Designing a Minibinder for a Ribbon-Helix-Helix Protein

A tyrosine on one of the target's helices draws a cluster of the starting binder's side chains around it. The target is a CopG-like ribbon-helix-helix protein (RHH_5) from Persephonella, possibly just one domain of it, and the binder has 77 residues. Every structure here is a model, and every outcome is computed rather than measured.

Target sequence: MKGKFIYRFDGEILKQIEDFPDYAISNKGFVYRGLKYGLLPDSYKQFRMKTFKNKKGFHTIQLSNRGKKKLFYVHRLVGEYFVENKEGKKYLVHIDGNKDNNSADNLKWVSSIRKEKKLKKTDKRDILTVSINPEVKEKLFEIAEKKGKTVSSMVEELLKRYLEEEE

Starting binder: MGKLEIEMSEEFLREKTAKELAKRIAYYSKVLKKFLKKKGEPYYEENIKVIAKSIEQISTYLVEALEKEEEEEEKNQ

Modelled complex:
């Protein structure tokens, strides 16, 4: 993994980007400008840069250093600086499939993208009926209410994680 | 306030001039003064120690850079 870093509030870690010393990448998937000597600025969050989506939905950003410009994929920056890759795997994928979530804990290195193609995106919904412990059901509703989500969406997220782990 | 970590490699510091290292010390000292005003916040003591240790590390390399520059000037007389 690359970079120098400044440890910040709420588990956000910033690392200076190689060859672009005025910029940092965070483990939360944000790019910041205005770094000075690799150190924490007092109000660094106001220096958070806007990123742009490409045709495939990946976030990109153009950085400059002394007139030299380079386009970066935000998820690749996060992966190179914060996601262990001991086996030298070629591809970086979003664990939850949400390309807007470039947090390091939502990224993993994989050998092939085709392994991640199992779940087809569709507008069609189907029904799964299960019998569960009433106390578990009640707790799920309480958690969903706190998070502003439906129980159905929360359960689907959990089941998707389980399916990924079984591969 | 989150937990602060600062990591600078020997290679990174040794490629800096004495002037660049001195500017880093000045800026880190300014930041340390701000953090010293945050007594009672989470990680207060740990965070000020990290900044102070970083200043100490930079200062060590500043001394090395000054000695190296002095030696180079003597050789070029």

That tyrosine, Tyr37, meets the binder's second helix, while the binder's opening strand lies along a target strand. Each trial makes substitutions in the baseline, the best design so far.

Trial 1. Are L4A, R24K and Y28L worth making? Binder Leu4 rests on target Tyr7. Binder Arg24 and Tyr28 hydrogen-bond to the backbone of target Tyr37, with Tyr28 also touching target Leu39. Result: Probably not; binding is predicted to fall. No reliable pose emerges. All three side chains shrink, which may loosen the fit.

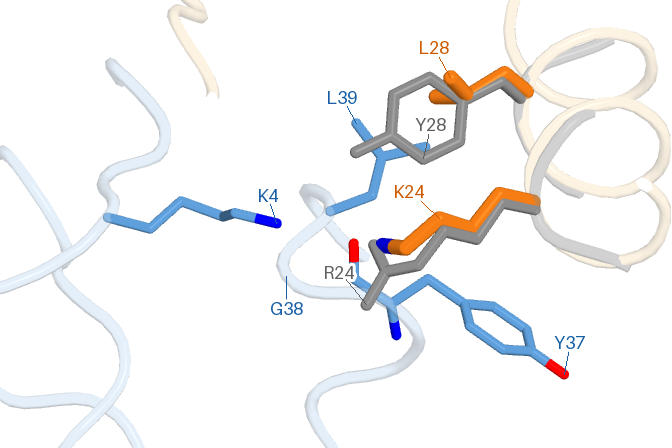
R24K and Y28L overlaid on the baseline pose near target Tyr37 and Leu39, with old side chains gray, new ones orange and target residues blue. Only one of the repeated predictions is pictured each time, with dashes for its possible hydrogen bonds; the text goes by what most predictions agree on, which may be fewer bonds.

Trial 2. Should we worry about G2A, R24K and Y28F? Binder Gly2 grazes target Phe9 and Asp10, and the other two positions hold target Tyr37's backbone. Result: Yes, binding is predicted to worsen. The pose is uncertain. Altering both hydrogen-bond donors may hurt, but no substitution is isolated.

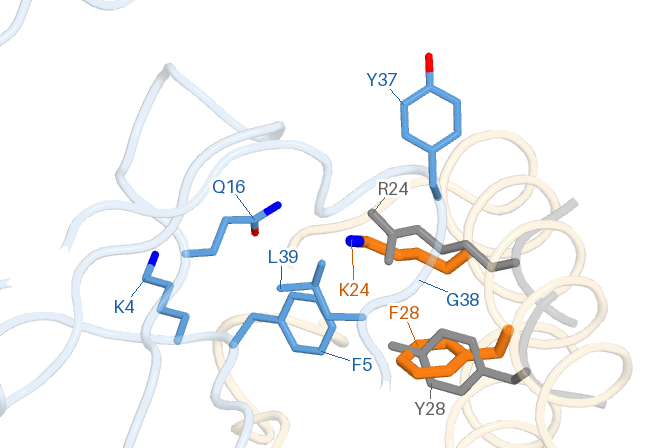
R24K and Y28F near target Tyr37, Gly38 and Leu39.

Trial 3. Do G2P, F12W and Y28F make a weaker binder? Binder Phe12, in the first helix, leans on target Lys4, while Gly2 and Tyr28 sit as before. Result: Yes, weaker in the prediction. With no trustworthy pose, crowding by the larger tryptophan is only a guess.

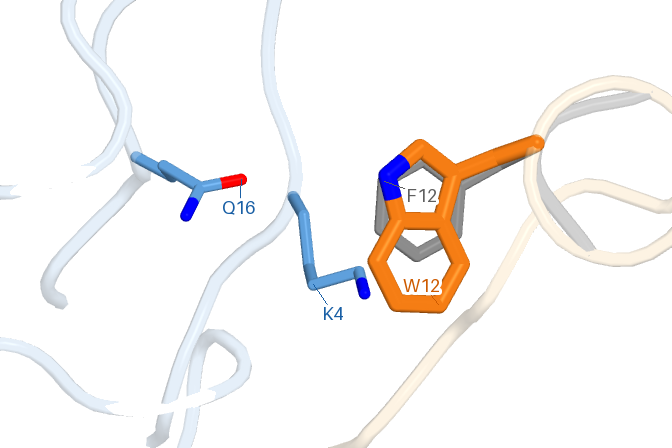
F12W overlaid on the baseline pose near target Lys4 and Gln16.

Trial 4. Is I51Y tolerated without loss of affinity? Binder Ile51, in the third helix, has no lasting contact with the target. Result: Yes, and predicted affinity even improves. Tyr51 settles against target Leu39, probably because its longer aromatic side chain reaches a hydrophobic surface that isoleucine cannot. I51Y joins the baseline.

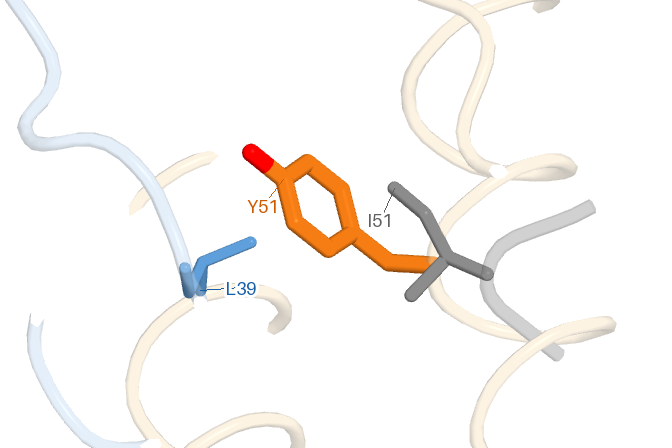
I51Y beside target Leu39.

Trial 5. Does E7L make the binder stick better? Binder Glu7 pairs backbones with target Ile6, touches its side chain and forms a salt bridge with target Arg8. Result: No, modelled binding is worse. Leu7 keeps the Ile6 contacts but loses the bridge. The pose also shifts, pulling binder Tyr27 off target Lys36 and Leu39, and binder Tyr28 off Leu39. That wider disturbance may be the real cost.

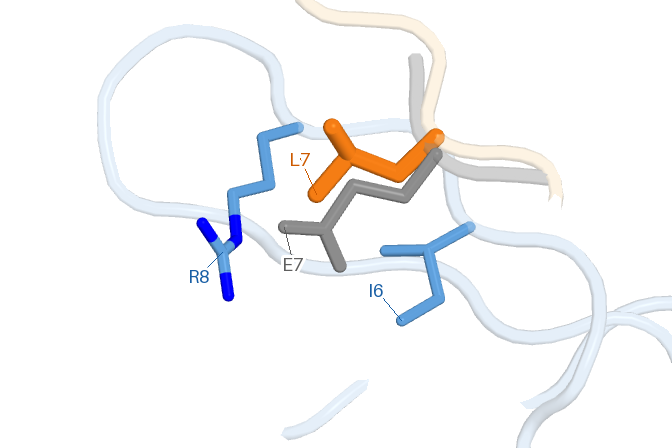
E7L beside target Ile6 and Arg8.

Trial 6. Would a variant with K3Y, L4F and S9I bind better or worse? Binder Lys3 pairs backbones with target Asp10, Leu4 lies on target Tyr7 and Phe9, and Ser9 hydrogen-bonds to target Lys4. Result: Worse; predicted binding drops sharply. The model finds no convincing pose. Added bulk in and around the strand may obstruct its pairing.

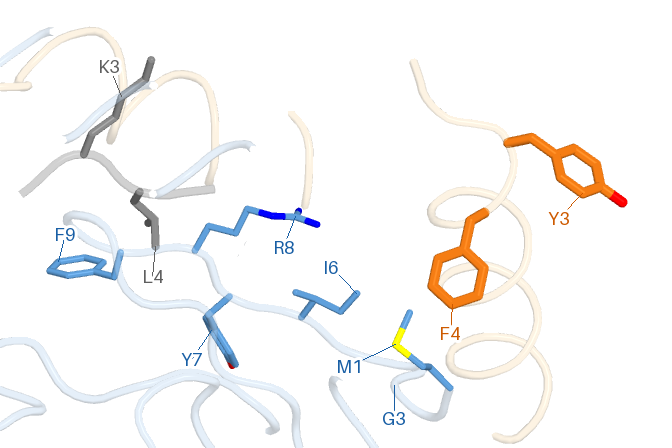
L4F and K3Y overlaid on the baseline pose near target Tyr7, Arg8 and Phe9.

Trial 7. Is E5L worth trying? Binder Glu5 meets target Arg8 through a backbone hydrogen bond, side-chain packing and a salt bridge. Result: Probably not; a large fall in binding is predicted. No dependable pose remains. Leucine cannot complement arginine's charge, which suggests that an acid suits this spot.

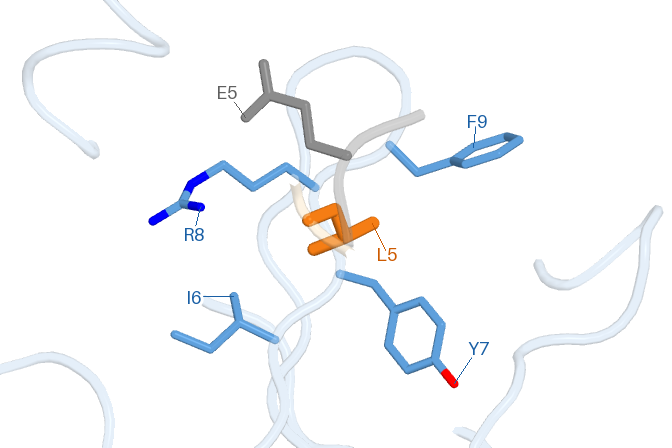
E5L overlaid on the baseline pose near target Arg8.

Trial 8. Might I6T, E11L and E15L damage binding? Binder Ile6 touches target Phe5, while binder Glu11 and Glu15 both form salt bridges with target Lys4. Result: Yes, binding is predicted to worsen greatly. The placement is unresolved. Removing both acids beside the lysine, or making position 6 smaller and more polar, could be responsible.

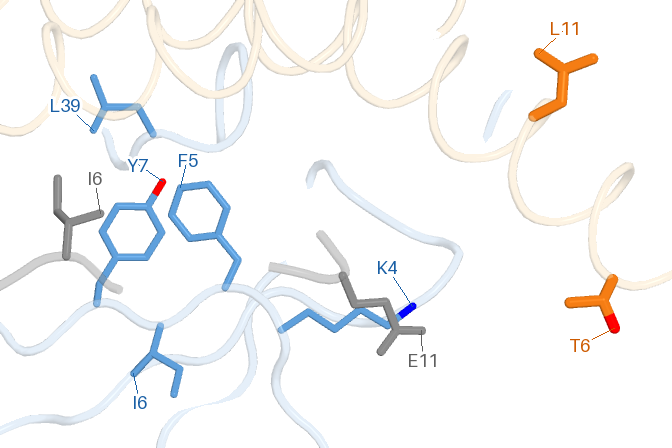
I6T and E11L overlaid on the baseline pose near target Lys4 and Phe5.

Trial 9. Do G2P, Y28F and F35L weaken the binder? Binder Gly2 brushes target Phe9 and Asp10, Tyr28 now rests on target Leu39, and Phe35 has no stable target contact. Result: No, it is predicted to be far stronger. Pro2 lies on target Pro41 and Asp42, Phe28 on target Phe5 and Gly38, and Leu35 on target Leu40 and Pro41. Binder Met1 and Leu4 also reach Pro41, while binder Arg24 leaves target Tyr37 and binder Tyr27 leaves Leu39.

The likely gain is broader nonpolar packing on the target loop. G2P and Y28F also appear in trial 3, with F12W and without Tyr51 or Leu35, so context seems to matter and no single substitution earns the credit. All three enter the baseline.

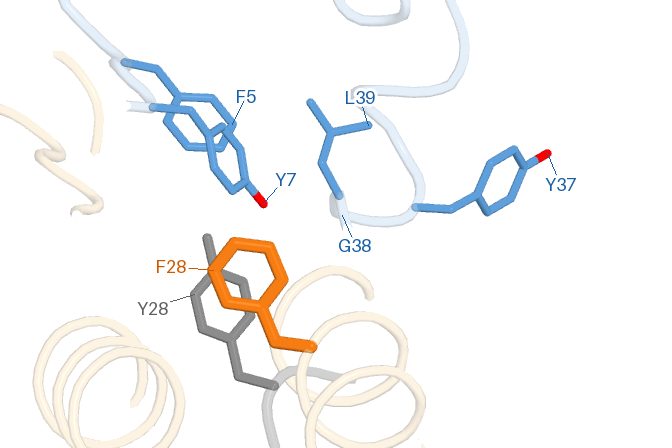
Y28F near target Phe5, Gly38 and Leu39.

Trial 10. Are E5K, E11D and F28L tolerated? Binder Glu5 lies against target Arg8, Glu11 bridges to target Lys4, and Phe28 covers target Phe5 and Gly38. Result: No, much predicted affinity is lost. Lys5 keeps only its backbone bond, Asp11 loses steady contact, and Leu28 just skims target Tyr7. Binder Ser9 and Leu35 lose contacts too. Like charges at position 5 and shorter reach elsewhere may all contribute.

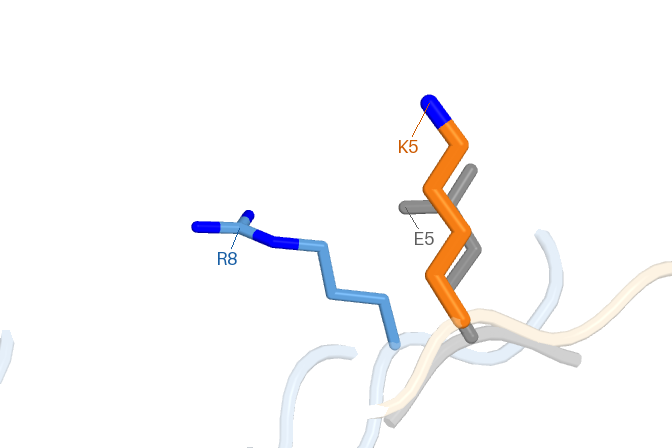
E5K beside target Arg8.

Trial 11. Does I6M improve the binder's grip? In this baseline, binder Ile6 sits against target Tyr7. Result: No, computed binding is worse. Met6 touches both Tyr7 and target Phe5, but binder Phe28 loses Phe5 and binder Glu7 stops packing on target Ile6. The longer methionine may gain its contact at its neighbours' expense.

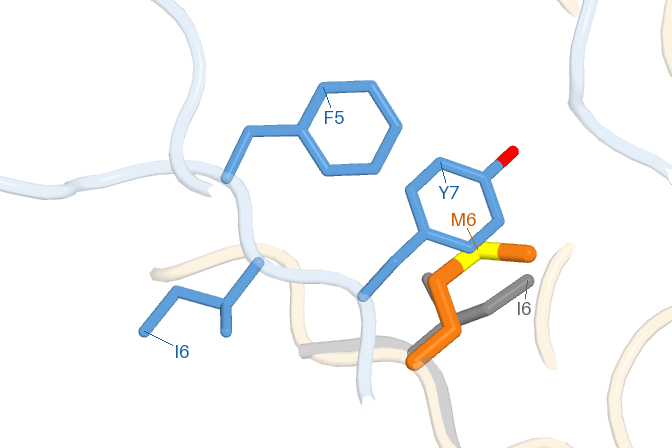
I6M beside target Phe5 and Tyr7.

Trial 12. Does K3E bind better or worse than the baseline? Binder Lys3 now only grazes target Arg8, Phe9 and Asp10. Result: Worse; modelled binding drops steeply. Glu3 makes no consistent contact. Repulsion from Asp10 is possible, but such faint contacts do not explain so large a loss.

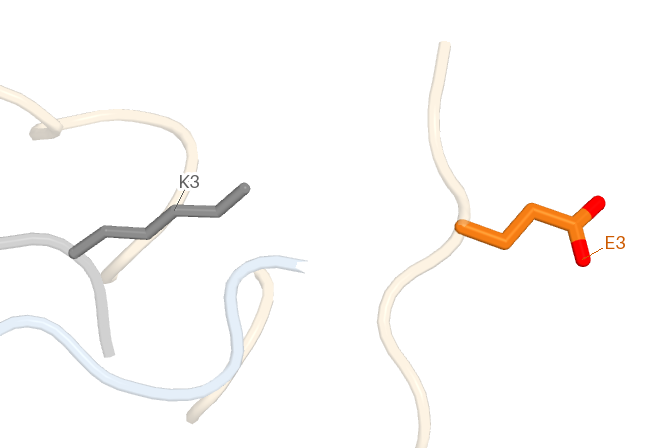
K3E, with the old binder overlaid on the new pose and no target residue near enough to draw.

Trial 13. Is E7D worthwhile? Binder Glu7 still pairs with and touches target Ile6, and bridges to target Arg8. Result: Not for binding; essentially no change is expected. Asp7 retains only the backbone bond, so the salt bridge looks dispensable. Leucine's loss in trial 5 may owe more to its nonpolar character or the shifted pose. The baseline keeps Glu7.

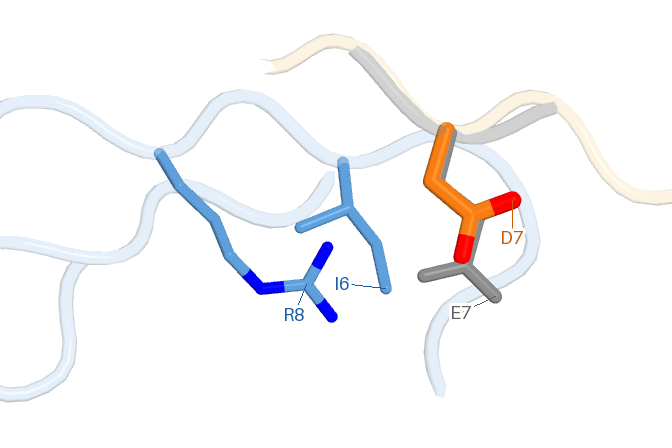
E7D beside target Ile6 and Arg8.

Trial 14. Is S9D cause for concern? Binder Ser9, just past the strand, touches target Lys4 and hydrogen-bonds to its backbone through both main chain and side chain. Result: Yes, binding is predicted to worsen. Asp9 keeps the main-chain bond and packing but loses the side-chain bond, and binder Glu11 no longer packs against Lys4. Serine's hydroxyl seems more useful here than another negative charge.

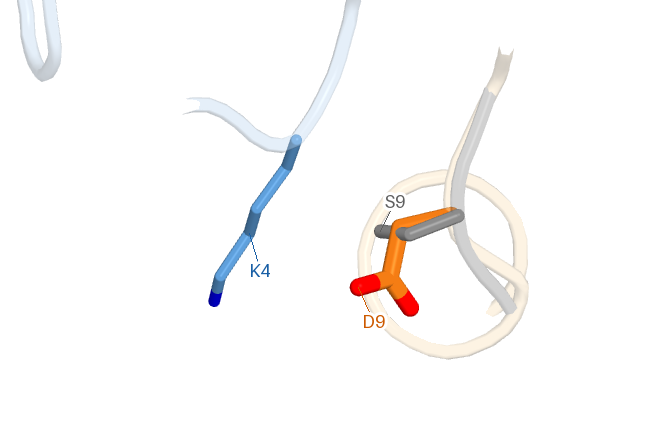
S9D beside target Lys4.

Trial 15. Do E5L, Y27F and Y51F make binding weaker? Binder Glu5 contacts target Arg8, and Tyr27 lies on target Lys36 and Tyr37. Binder Tyr51 now touches target Tyr7 and hydrogen-bonds to both it and the backbone of target Leu39. Result: Yes, far weaker by prediction. No credible pose appears. Losing Tyr51's hydroxyl may hurt, but E5L alone is very costly in trial 7, so the tyrosines' share is unknown.

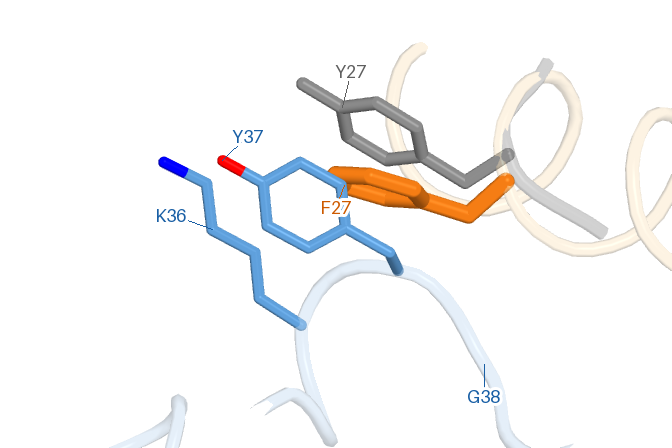
Y27F overlaid on the baseline pose near target Lys36, Tyr37 and Gly38.

Trial 16. Can the binder take L4K, K34E and Y51R without losing affinity? Binder Leu4 nestles among target Tyr7, Phe9 and Pro41, Lys34 touches target Leu40, and Tyr51 holds target Tyr7 and Leu39. Result: No, predicted affinity falls heavily. The model cannot place the binder with confidence. Two new charges in a largely nonpolar patch are a plausible cause, though K34E may contribute.

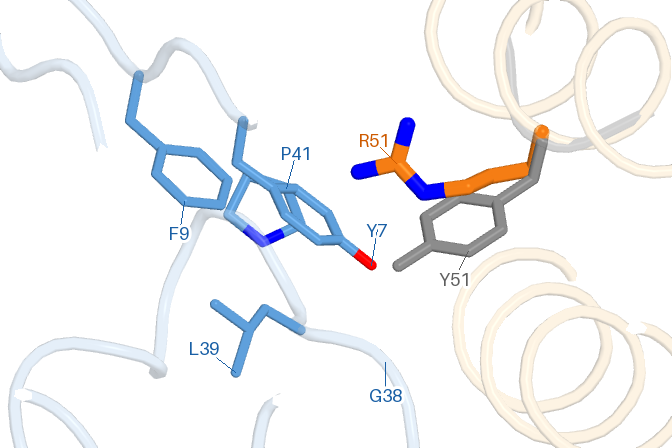
Y51R overlaid on the baseline pose near target Tyr7, Leu39 and Pro41.

Trial 17. Does S9N help the binder hold on? Binder Ser9 makes its main-chain and side-chain bonds to the backbone of target Lys4. Result: No, modelled binding is much worse. Like aspartate, Asn9 keeps the main-chain bond and packing but loses the side-chain bond. The site seems to want a small hydroxyl group, although the contacts do not show why asparagine costs more.

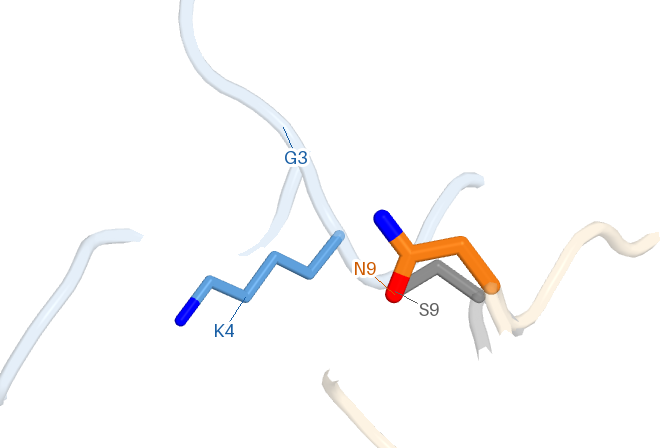
S9N beside target Gly3 and Lys4.

The best design overall comes from trial 9 and carries G2P, Y28F, F35L and I51Y. Its modelled interface is confident, and it is predicted to bind far better than the start.

Final binder: MPKLEIEMSEEFLREKTAKELAKRIAYFSKVLKKLLKKKGEPYYEENIKVYAKSIEQISTYLVEALEKEEEEEEKNQ

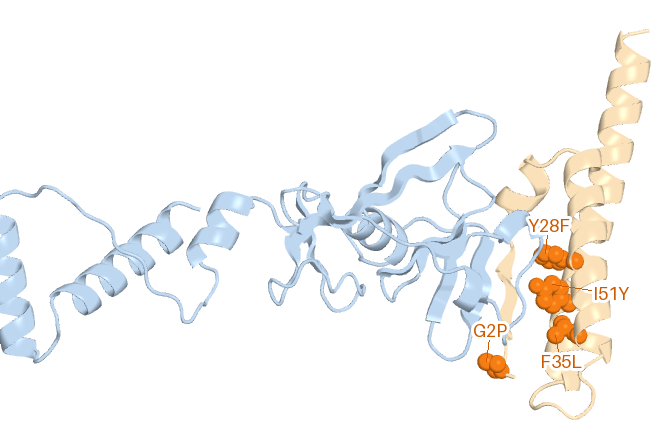
The whole final complex, with the target pale blue, the binder pale orange and side chains that differ from the start as orange spheres.

The predictions favor a binder strand paired with the target backbone from Lys4 to Arg8. Along it, they prefer glutamate at binder position 5 facing Arg8, isoleucine at 6 and serine at 9, while either acid serves at 7. Binder Glu11 and Glu15 complement target Lys4, though neither is tested alone.

They also favor nonpolar cover for target Phe5, Tyr7, Phe9 and the loop from Gly38 to Pro41, supplied by binder Pro2, Leu4, Phe28 and Leu35, with evidence only from combined substitutions. Tyrosine at binder position 51 helps on its own, and in the final model it links target Tyr7 and Leu39.

The substitutions to avoid, by prediction, are an acid at binder position 3, leucine at 5 or 7, methionine at 6, and aspartate or asparagine at 9. Less certainly, the models also discourage charges in the nonpolar patch.